Scientist: What is the target, and where does the binder sit on it?

Colleague: It is an HTH arsR-type domain-containing protein. The site is a mostly helical surface, with nonpolar side chains bordered by charged ones. All structures and outcomes here are computed, with no experimental check.

Scientist: The target sequence is: MDKKQSIEAFAALSQETRLDVFRLLIKVGPEGMLAGEIGEHFAIKQNTMSANLAILNRAGLVRSQREGRAIRYFSDIDGVKGLLEFLLEDCCGGKPQLCQPVIASLACAC

The starting design, a 70-residue minibinder, is: SRFSAIIIVIELLLDMATSEYYRRRFVNILQRFRRFAENDDPTDEEIRETFSDAREALDEFVEDRRRRAQ

Folding the sequences together gives this model.
Amino acid sequence: MDKKQSIEAFAALSQETRLDVFRLLIKVGPEGMLAGEIGEHFAIKQNTMSANLAILNRAGLVRSQREGRAIRYFSDIDGVKGLLEFLLEDCCGGKPQLCQPVIASLACAC
Amino acid sequence: SRFSAIIIVIELLLDMATSEYYRRRFVNILQRFRRFAENDDPTDEEIRETFSDAREALDEFVEDRRRRAQ
Repeated sequence: MDKKQSIEAFAALSQETRLDVFRLLIKVGPEGMLAGEIGEHFAIKQNTMSANLAILNRAGLVRSQREGRAIRYFSDIDGVKGLLEFLLEDCCGGKPQLCQPVIASLACAC
Repeated sequence: SRFSAIIIVIELLLDMATSEYYRRRFVNILQRFRRFAENDDPTDEEIRETFSDAREALDEFVEDRRRRAQ
């Protein structure tokens, strides 16, 4: 996961719904969860949930697998690895003052 | 705090951890970063050591998780 994709991943998680969806997929584990089931869990319309899942997928935080007409989503551990690597090596590990935009982006998801 | 993003990501790793070994390891690291965020006097050595421990724990956890996914 490169620096640009890591920044995109933090931006993707800077929205409360997307962060909650990502945490749900982490807790569900390797079995994953159907897009329809995720939408029902949060009481969010299917087209809105699909857009959120697409953002998480483009950012490398989730992966998907088609099962007939349904799509199953999984958290992607390489995405979490990339987030922490960026923070430890590039953002906070090198120049601590450069972490502010990343912290503001992620912390403002509330 | 400048450590807020690291804390959030380690909390995500805690949610992913299924073994007691990795849970204890990530909790230890998380508490050290939380202390840094609450204490404005951590030494550069304390920070560097904690970063190194976090990176080592991450690398080991990811490798173990990939083996289990096989």

How do they meet?

Colleague: Binder helix 1 lies against target residues including Phe22, Ile26, Val80, Leu84 and Leu87. Helix 3 runs from the target's Ile77 to its Leu88 and Cys92. Every edit is made to the binder, on the best design so far, which we call the template.

Scientist: How should Arg65Tyr rank against the template?

Colleague: About level in predicted binding, so the template stays. Arginine and tyrosine at this helix 3 position both rest on target Ile77, suggesting that a ring can stand in for arginine's hydrocarbon stem. Elsewhere, binder Asp15 loses its salt bridge to target Arg23.

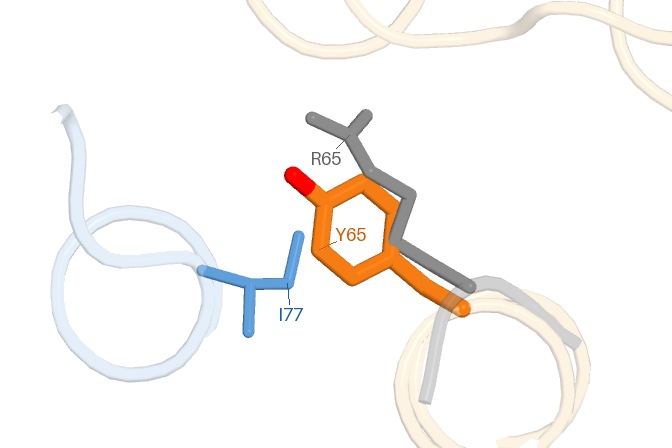
Arg65Tyr beside target Ile77, with the old side chain gray, the new one orange and target residues blue. The close-ups each come from a single predicted structure, whose polar contacts are dashed; the description keeps to bonds found in a majority of the models.

Scientist: Would you label Leu12Gln a gain, a loss or neutral?

Colleague: A large predicted loss. Leu12, in helix 1, nestles against target Phe22, Arg23 and Ile26, while the glutamine variant has no reliable placement. A polar amide probably pays to shed water there without finding hydrogen-bond partners.

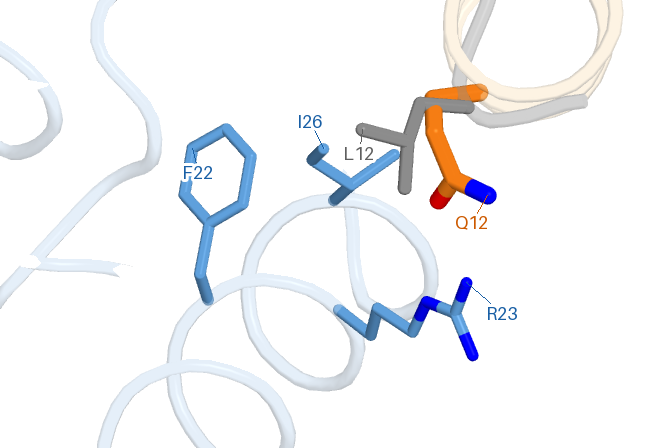
Leu12Gln with target Phe22, Arg23 and Ile26.

Scientist: What's the verdict on Leu13Phe?

Colleague: Unfavorable, with much weaker predicted binding. Leu13 in helix 1 contacts target Val80, and with phenylalanine the binding arrangement becomes uncertain. The ring may be too bulky for the space its neighbors leave.

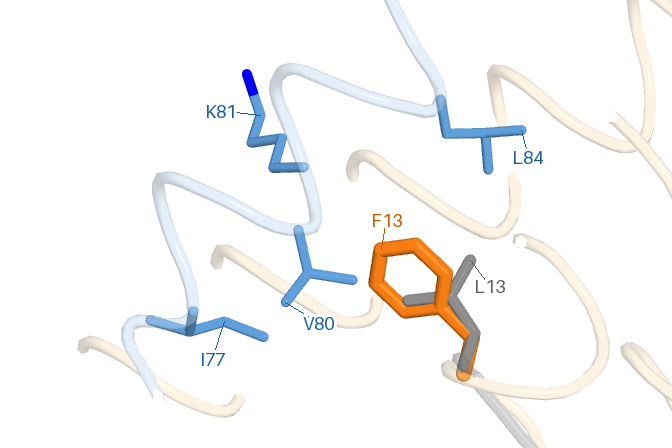
Leu13Phe with target Ile77, Val80, Lys81 and Leu84.

Scientist: Do Asp15Glu and Asp40Gly together hold the target more firmly than the template does?

Colleague: No, less firmly in the prediction. Glutamate keeps the salt bridge from helix 1 to target Arg23, and loop position 40 has no lasting target contact either way. Binder Val9 loses touch with target Phe10, but the contacts don't clearly explain the decline or single out either edit.

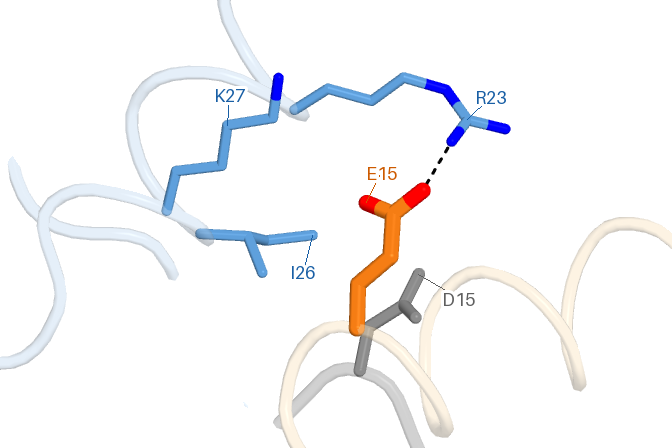
Asp15Glu with target Arg23, Ile26 and Lys27.

Scientist: Where does Leu13Phe combined with Leu58Ala rank?

Colleague: Roughly level in predicted binding, leaving the template unchanged. Phe13 now reaches target Val80, Lys81 and Leu84. In helix 3, Leu58 lies against target Lys81 and Leu84, whereas alanine only grazes Leu84. Since Leu13Phe alone fares so poorly, shrinking residue 58 seems to make room for the ring, which takes over the vacated surface.

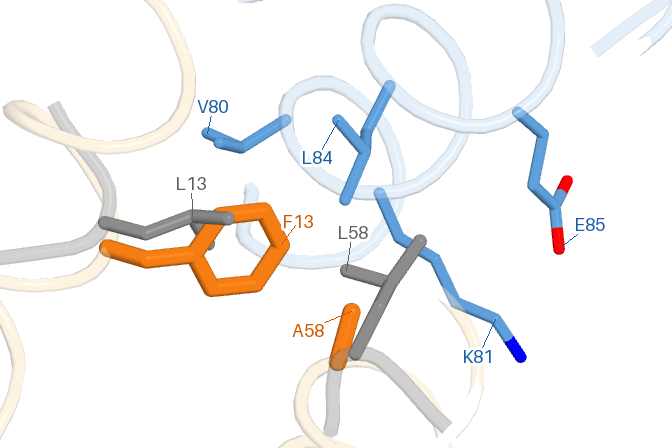
Leu13Phe and Leu58Ala with target Val80, Lys81, Leu84 and Glu85.

Scientist: Gain, loss or neutral for Ala5Gly with Asp59Tyr?

Colleague: A large predicted loss, with no dependable model of the complex. Ala5 in helix 1 touches target Leu87, and Asp59 in helix 3 sits near the similarly charged target Glu85. Tyrosine removes that repulsion but adds bulk, while glycine removes a methyl group and tends to loosen helices. Either could be responsible.

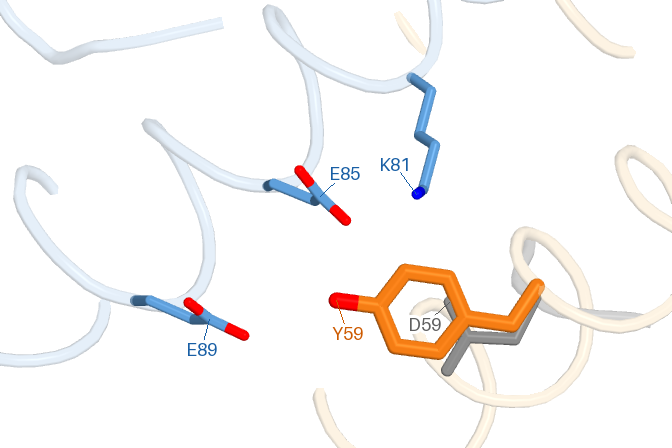
Asp59Tyr, overlaid on the earlier design's pose, with target Lys81, Glu85 and Glu89.

Scientist: And the verdict on Phe51Met?

Colleague: Unfavorable: predicted binding falls sharply. From helix 3, Phe51 covers target Leu88, Cys92 and Gly93, but methionine keeps only Leu88. Binder Ile6 also loses target Cys92, and Val9 loses target Phe10. A broad, rigid ring apparently fills this end of the site better than a slender chain.

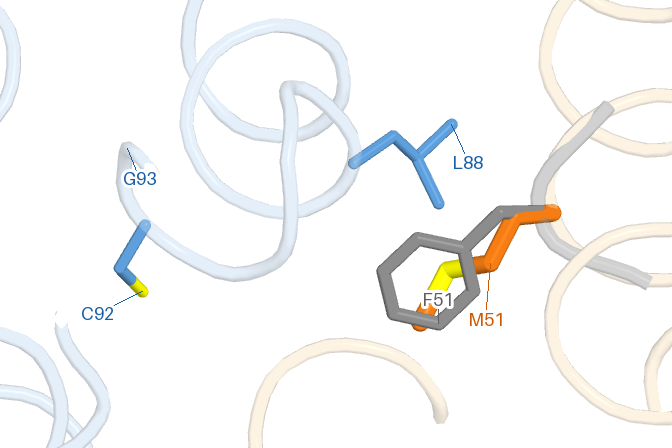
Phe51Met with target Leu88, Cys92 and Gly93.

Scientist: I'm curious whether Arg2Leu with Ile6Thr gives a firmer hold.

Colleague: No, a far weaker one is predicted. Loop residue 2 only brushes the target with either side chain. Ile6 in helix 1 sits against target Leu87 and Cys92, whereas threonine merely skims Leu84 and Leu87, and binder Phe51 loses target Gly93. The smaller, more polar threonine is a plausible cause, though this trial doesn't isolate it.

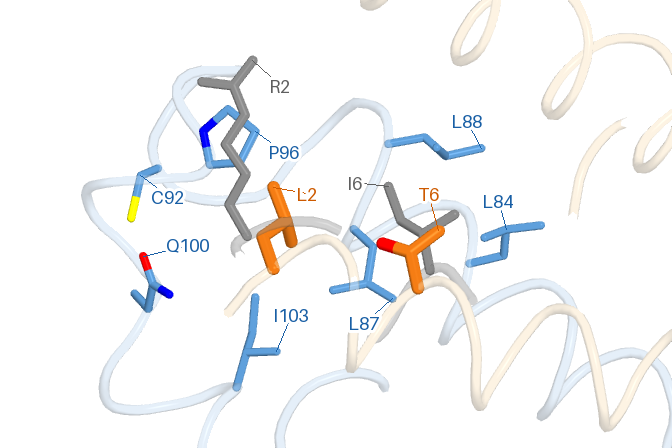
Arg2Leu and Ile6Thr with target residues including Leu84, Leu87, Cys92 and Ile103.

Scientist: How should Ile8Asp rank?

Colleague: Far below the template in predicted binding. Ile8 in helix 1 meets target Leu106, and the aspartate variant finds no convincing position. A leucine offers nothing to compensate a negative charge, which probably makes aspartate a poor partner.

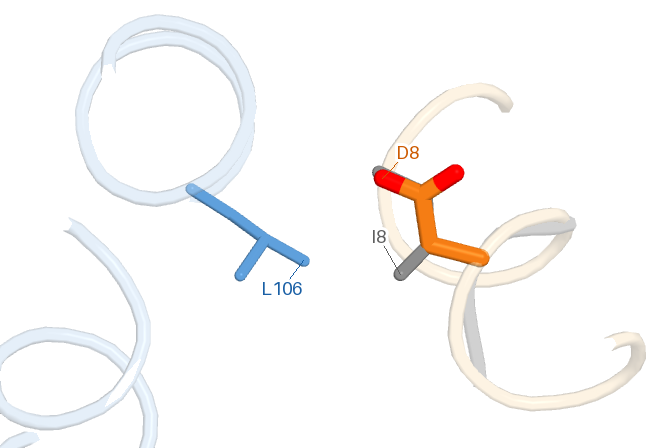
Ile8Asp, overlaid on the earlier design's pose, beside target Leu106.

Scientist: How would you label Asp15Gly with Phe33His?

Colleague: A large predicted loss, and the binder's placement is uncertain. Glycine cannot form Asp15's salt bridge to target Arg23 and may destabilize helix 1. Phe33, in helix 2, only grazes target Leu88, so a polar histidine might instead disturb the binder's own packing. Their effects can't be separated.

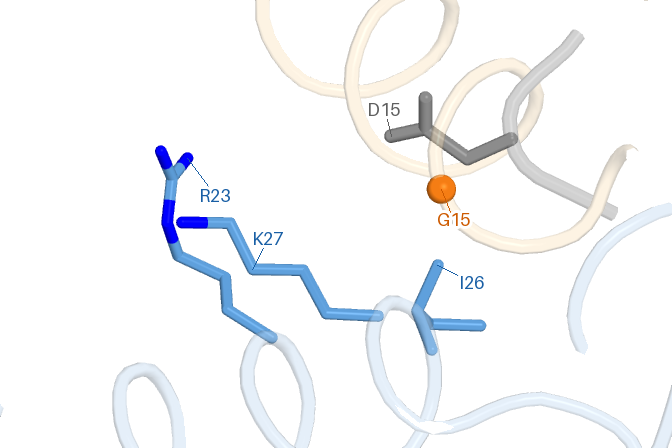
Asp15Gly with target Arg23, Ile26 and Lys27.

Scientist: What's the verdict on Val9Thr with Leu12Phe?

Colleague: Unfavorable, with much weaker predicted binding and no trustworthy arrangement. Val9 in helix 1 is surrounded by target Phe10, Leu83, Leu84 and Leu87, an oily setting for threonine's hydroxyl. Phenylalanine at 12 may crowd target Phe22 and Ile26. Either edit, or both, could account for it.

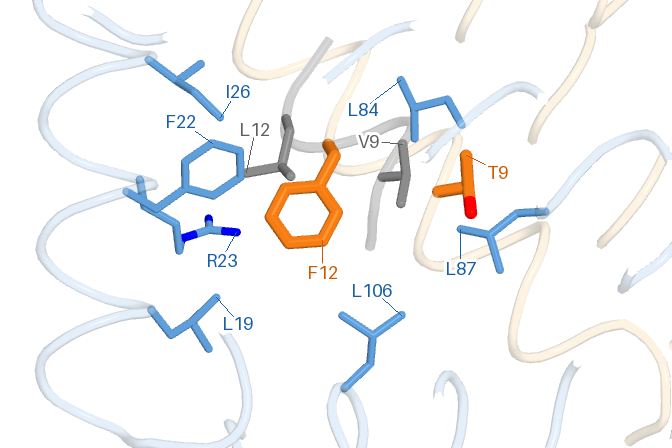
Val9Thr and Leu12Phe with target residues including Phe22, Ile26, Leu84 and Leu87.

Scientist: Is the target held more firmly with Asp15Asn and Val62Met?

Colleague: No, less firmly, by prediction. Uncharged asparagine gives up the salt bridge to target Arg23 and just brushes Ile26. In helix 3, Met62 keeps valine's contacts with target Ile77 and Lys81. Binder Leu12 also loses target Arg23, and binder Arg66 its salt bridge to target Asp78. The Asp15 bridge also disappears in the Arg65Tyr trial at no evident cost, so its loss alone is a doubtful explanation.

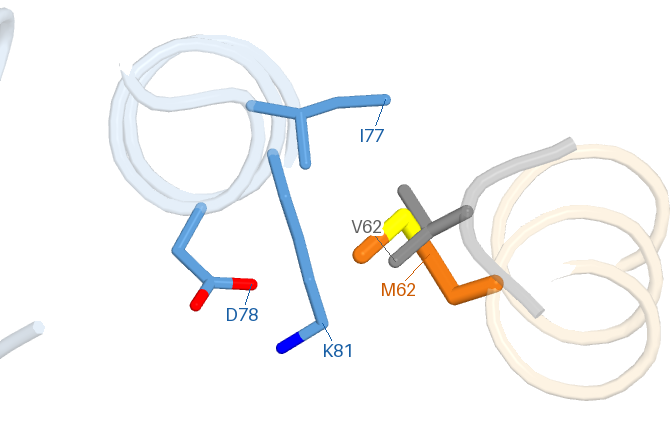
Val62Met with target Ile77, Asp78 and Lys81.

Scientist: Where would you rank Ala5Met with Phe33Tyr?

Colleague: Far below the template in predicted binding. Met5 keeps target Leu87 and adds Phe10, while residue 33 still only skims target Leu88. Meanwhile, binder Phe51 loses target Cys92 and Gly93, and binder Arg55 no longer packs against target Glu85. Added bulk from either edit may unseat helix 3.

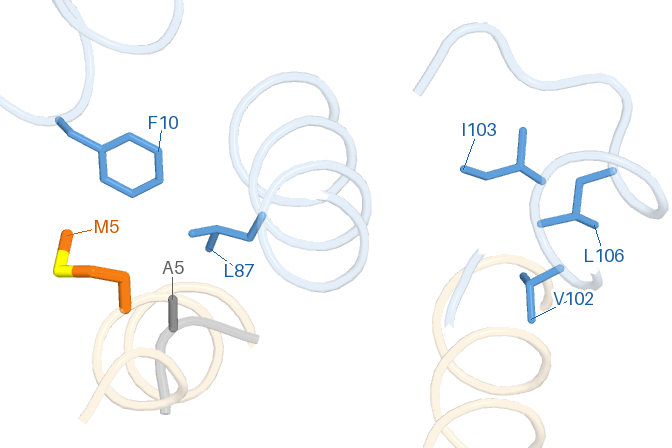
Ala5Met with target residues including Phe10, Leu87 and Leu106.

Scientist: Is Arg2Met with Leu58Phe a gain, a loss or neutral?

Colleague: A large predicted loss, with no settled placement. Arg2 has only glancing contact with target Cys92 and Ile103, while Leu58 sits against target Lys81 and Leu84. Crowding by the ring is conceivable, but the pair can't establish that.

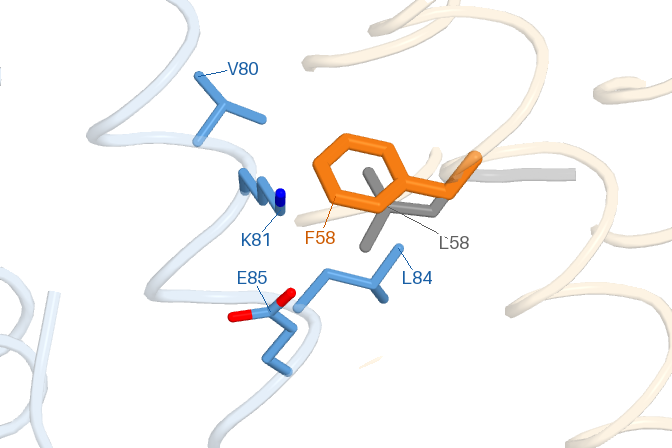
Leu58Phe with target Val80, Lys81, Leu84 and Glu85.

Scientist: What's the verdict on Leu58Phe alone?

Colleague: Unfavorable: predicted binding drops steeply even without Arg2Met. The ring still meets target Lys81 and Leu84, but the binder shifts. Some contacts form, including a salt bridge from binder Glu11 to target Arg23, while binder Ile6, Phe51 and Ala54 lose target Cys92, Gly93 and Leu88, respectively. The ring seems to fit only by displacing other packing.

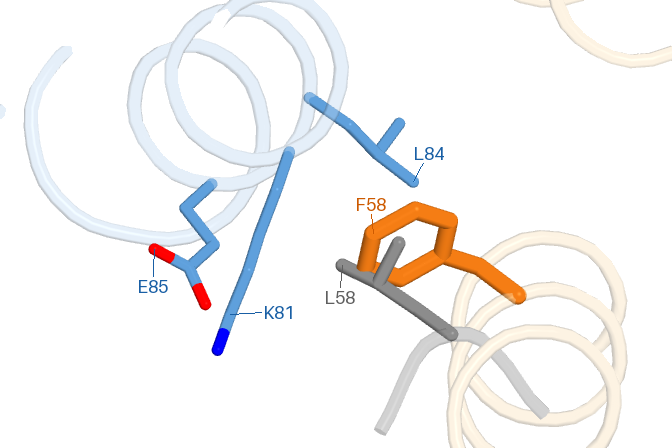
Leu58Phe with target Lys81, Leu84 and Glu85.

Scientist: Does Leu58Asp leave the target more firmly bound?

Colleague: No, far less firmly in the prediction, and the complex is poorly defined. Although target Lys81 is positive, aspartate replaces leucine's nonpolar contact with Leu84 and brings a negative charge near target Glu85. Burying that charge probably costs more than the lysine could repay.

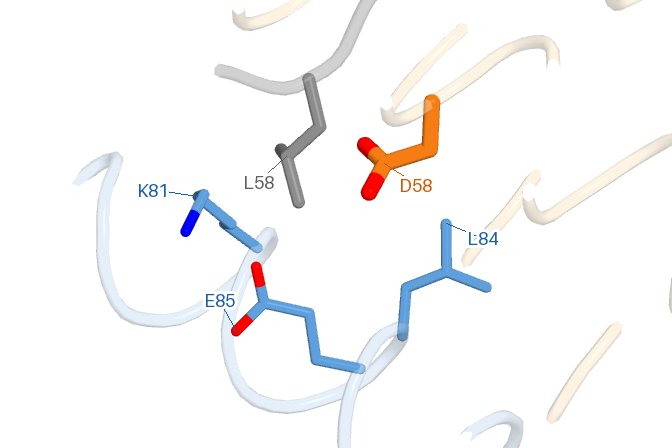
Leu58Asp with target Lys81, Leu84 and Glu85.

Scientist: How should Leu12Met rank?

Colleague: Above the template in predicted binding, so it becomes the new template. Methionine keeps target Phe22 and Ile26 but leaves Arg23. Binder Asp15 trades its Arg23 salt bridge for contact with target Lys27, while binder Val9 and Phe51 lose target Phe10 and Gly93, respectively. The contacts don't explain the gain. Perhaps methionine fits well because it is less polar than glutamine and more pliable than leucine or phenylalanine.

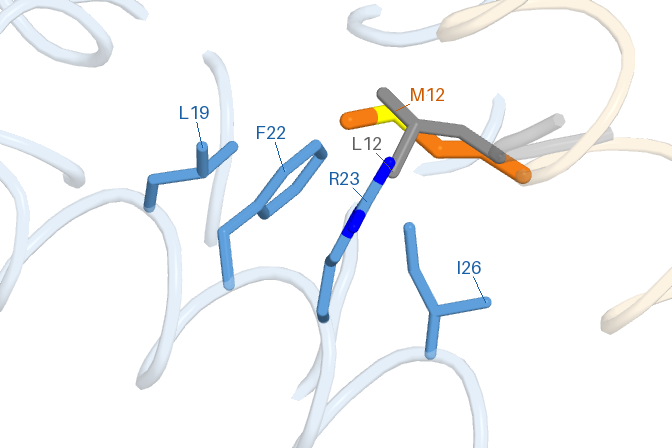
Leu12Met with target Leu19, Phe22, Arg23 and Ile26.

Scientist: What label do Asp64Ala and Arg65Tyr earn together?

Colleague: A predicted gain over the Met12 template, and both edits are kept. Residue 64 in helix 3 makes no steady target contact before or after. Tyr65 rests on target Ile77 as arginine does, and binder Phe51 regains target Gly93. Alanine may stabilize the helix, but Arg65Tyr alone is neutral only on the earlier template, so neither edit can take the credit.

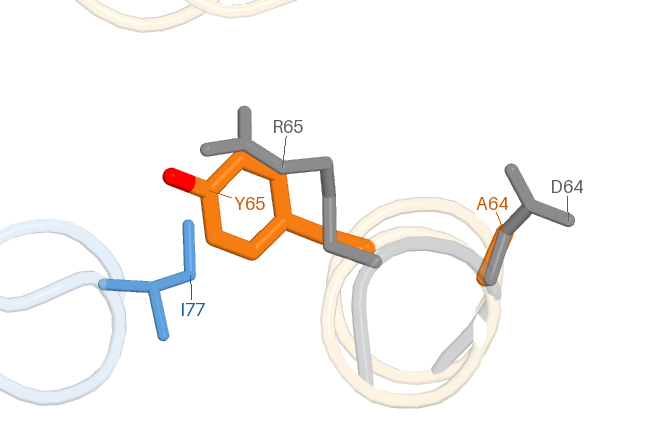
Asp64Ala and Arg65Tyr with target Ile77.

Scientist: Which design is best overall?

Colleague: The one carrying Leu12Met, Asp64Ala and Arg65Tyr, predicted to bind better than the start, with a confidently modelled interface. In that model, binder Met12 touches target Arg23 as well as Phe22 and Ile26, and binder Glu11 forms a salt bridge with Arg23.

Its sequence is: SRFSAIIIVIEMLLDMATSEYYRRRFVNILQRFRRFAENDDPTDEEIRETFSDAREALDEFVEAYRRRAQ

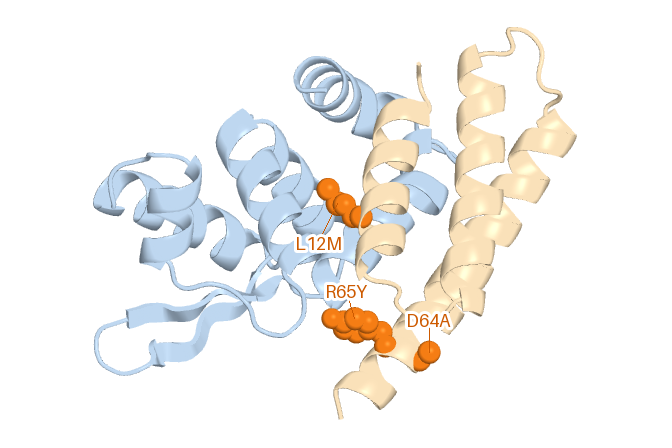
The whole final complex, with the target pale blue, the binder pale orange and side chains that differ from the start as orange spheres.

Scientist: So what does this target want from a binder?

Colleague: The predictions favor closely fitted nonpolar side chains on helices 1 and 3. On helix 1, that means methionine at 12 against target Phe22 and Ile26, isoleucine at 8 against target Leu106, and leucine at 13 against target Val80. Ala5, Ile6 and Val9 around target Leu87 also look worth keeping, though they change only in paired edits.

On helix 3, they favor phenylalanine at 51 over target Leu88, Cys92 and Gly93, and leucine at 58 against target Lys81 and Leu84. Positions 13 and 58 seem to share space, since a ring at 13 is tolerated with alanine at 58. At the edge, target Ile77 accepts arginine or tyrosine at 65, with Tyr65 and Ala64 favored together on the Met12 template.

The predictions disfavor charged or polar groups at 8, 12 and 58, extra bulk at 13 or 58 without room for it, and trading away the ring at 51. Nonpolar fit appears to matter more than preserving binder Asp15's salt bridge to target Arg23.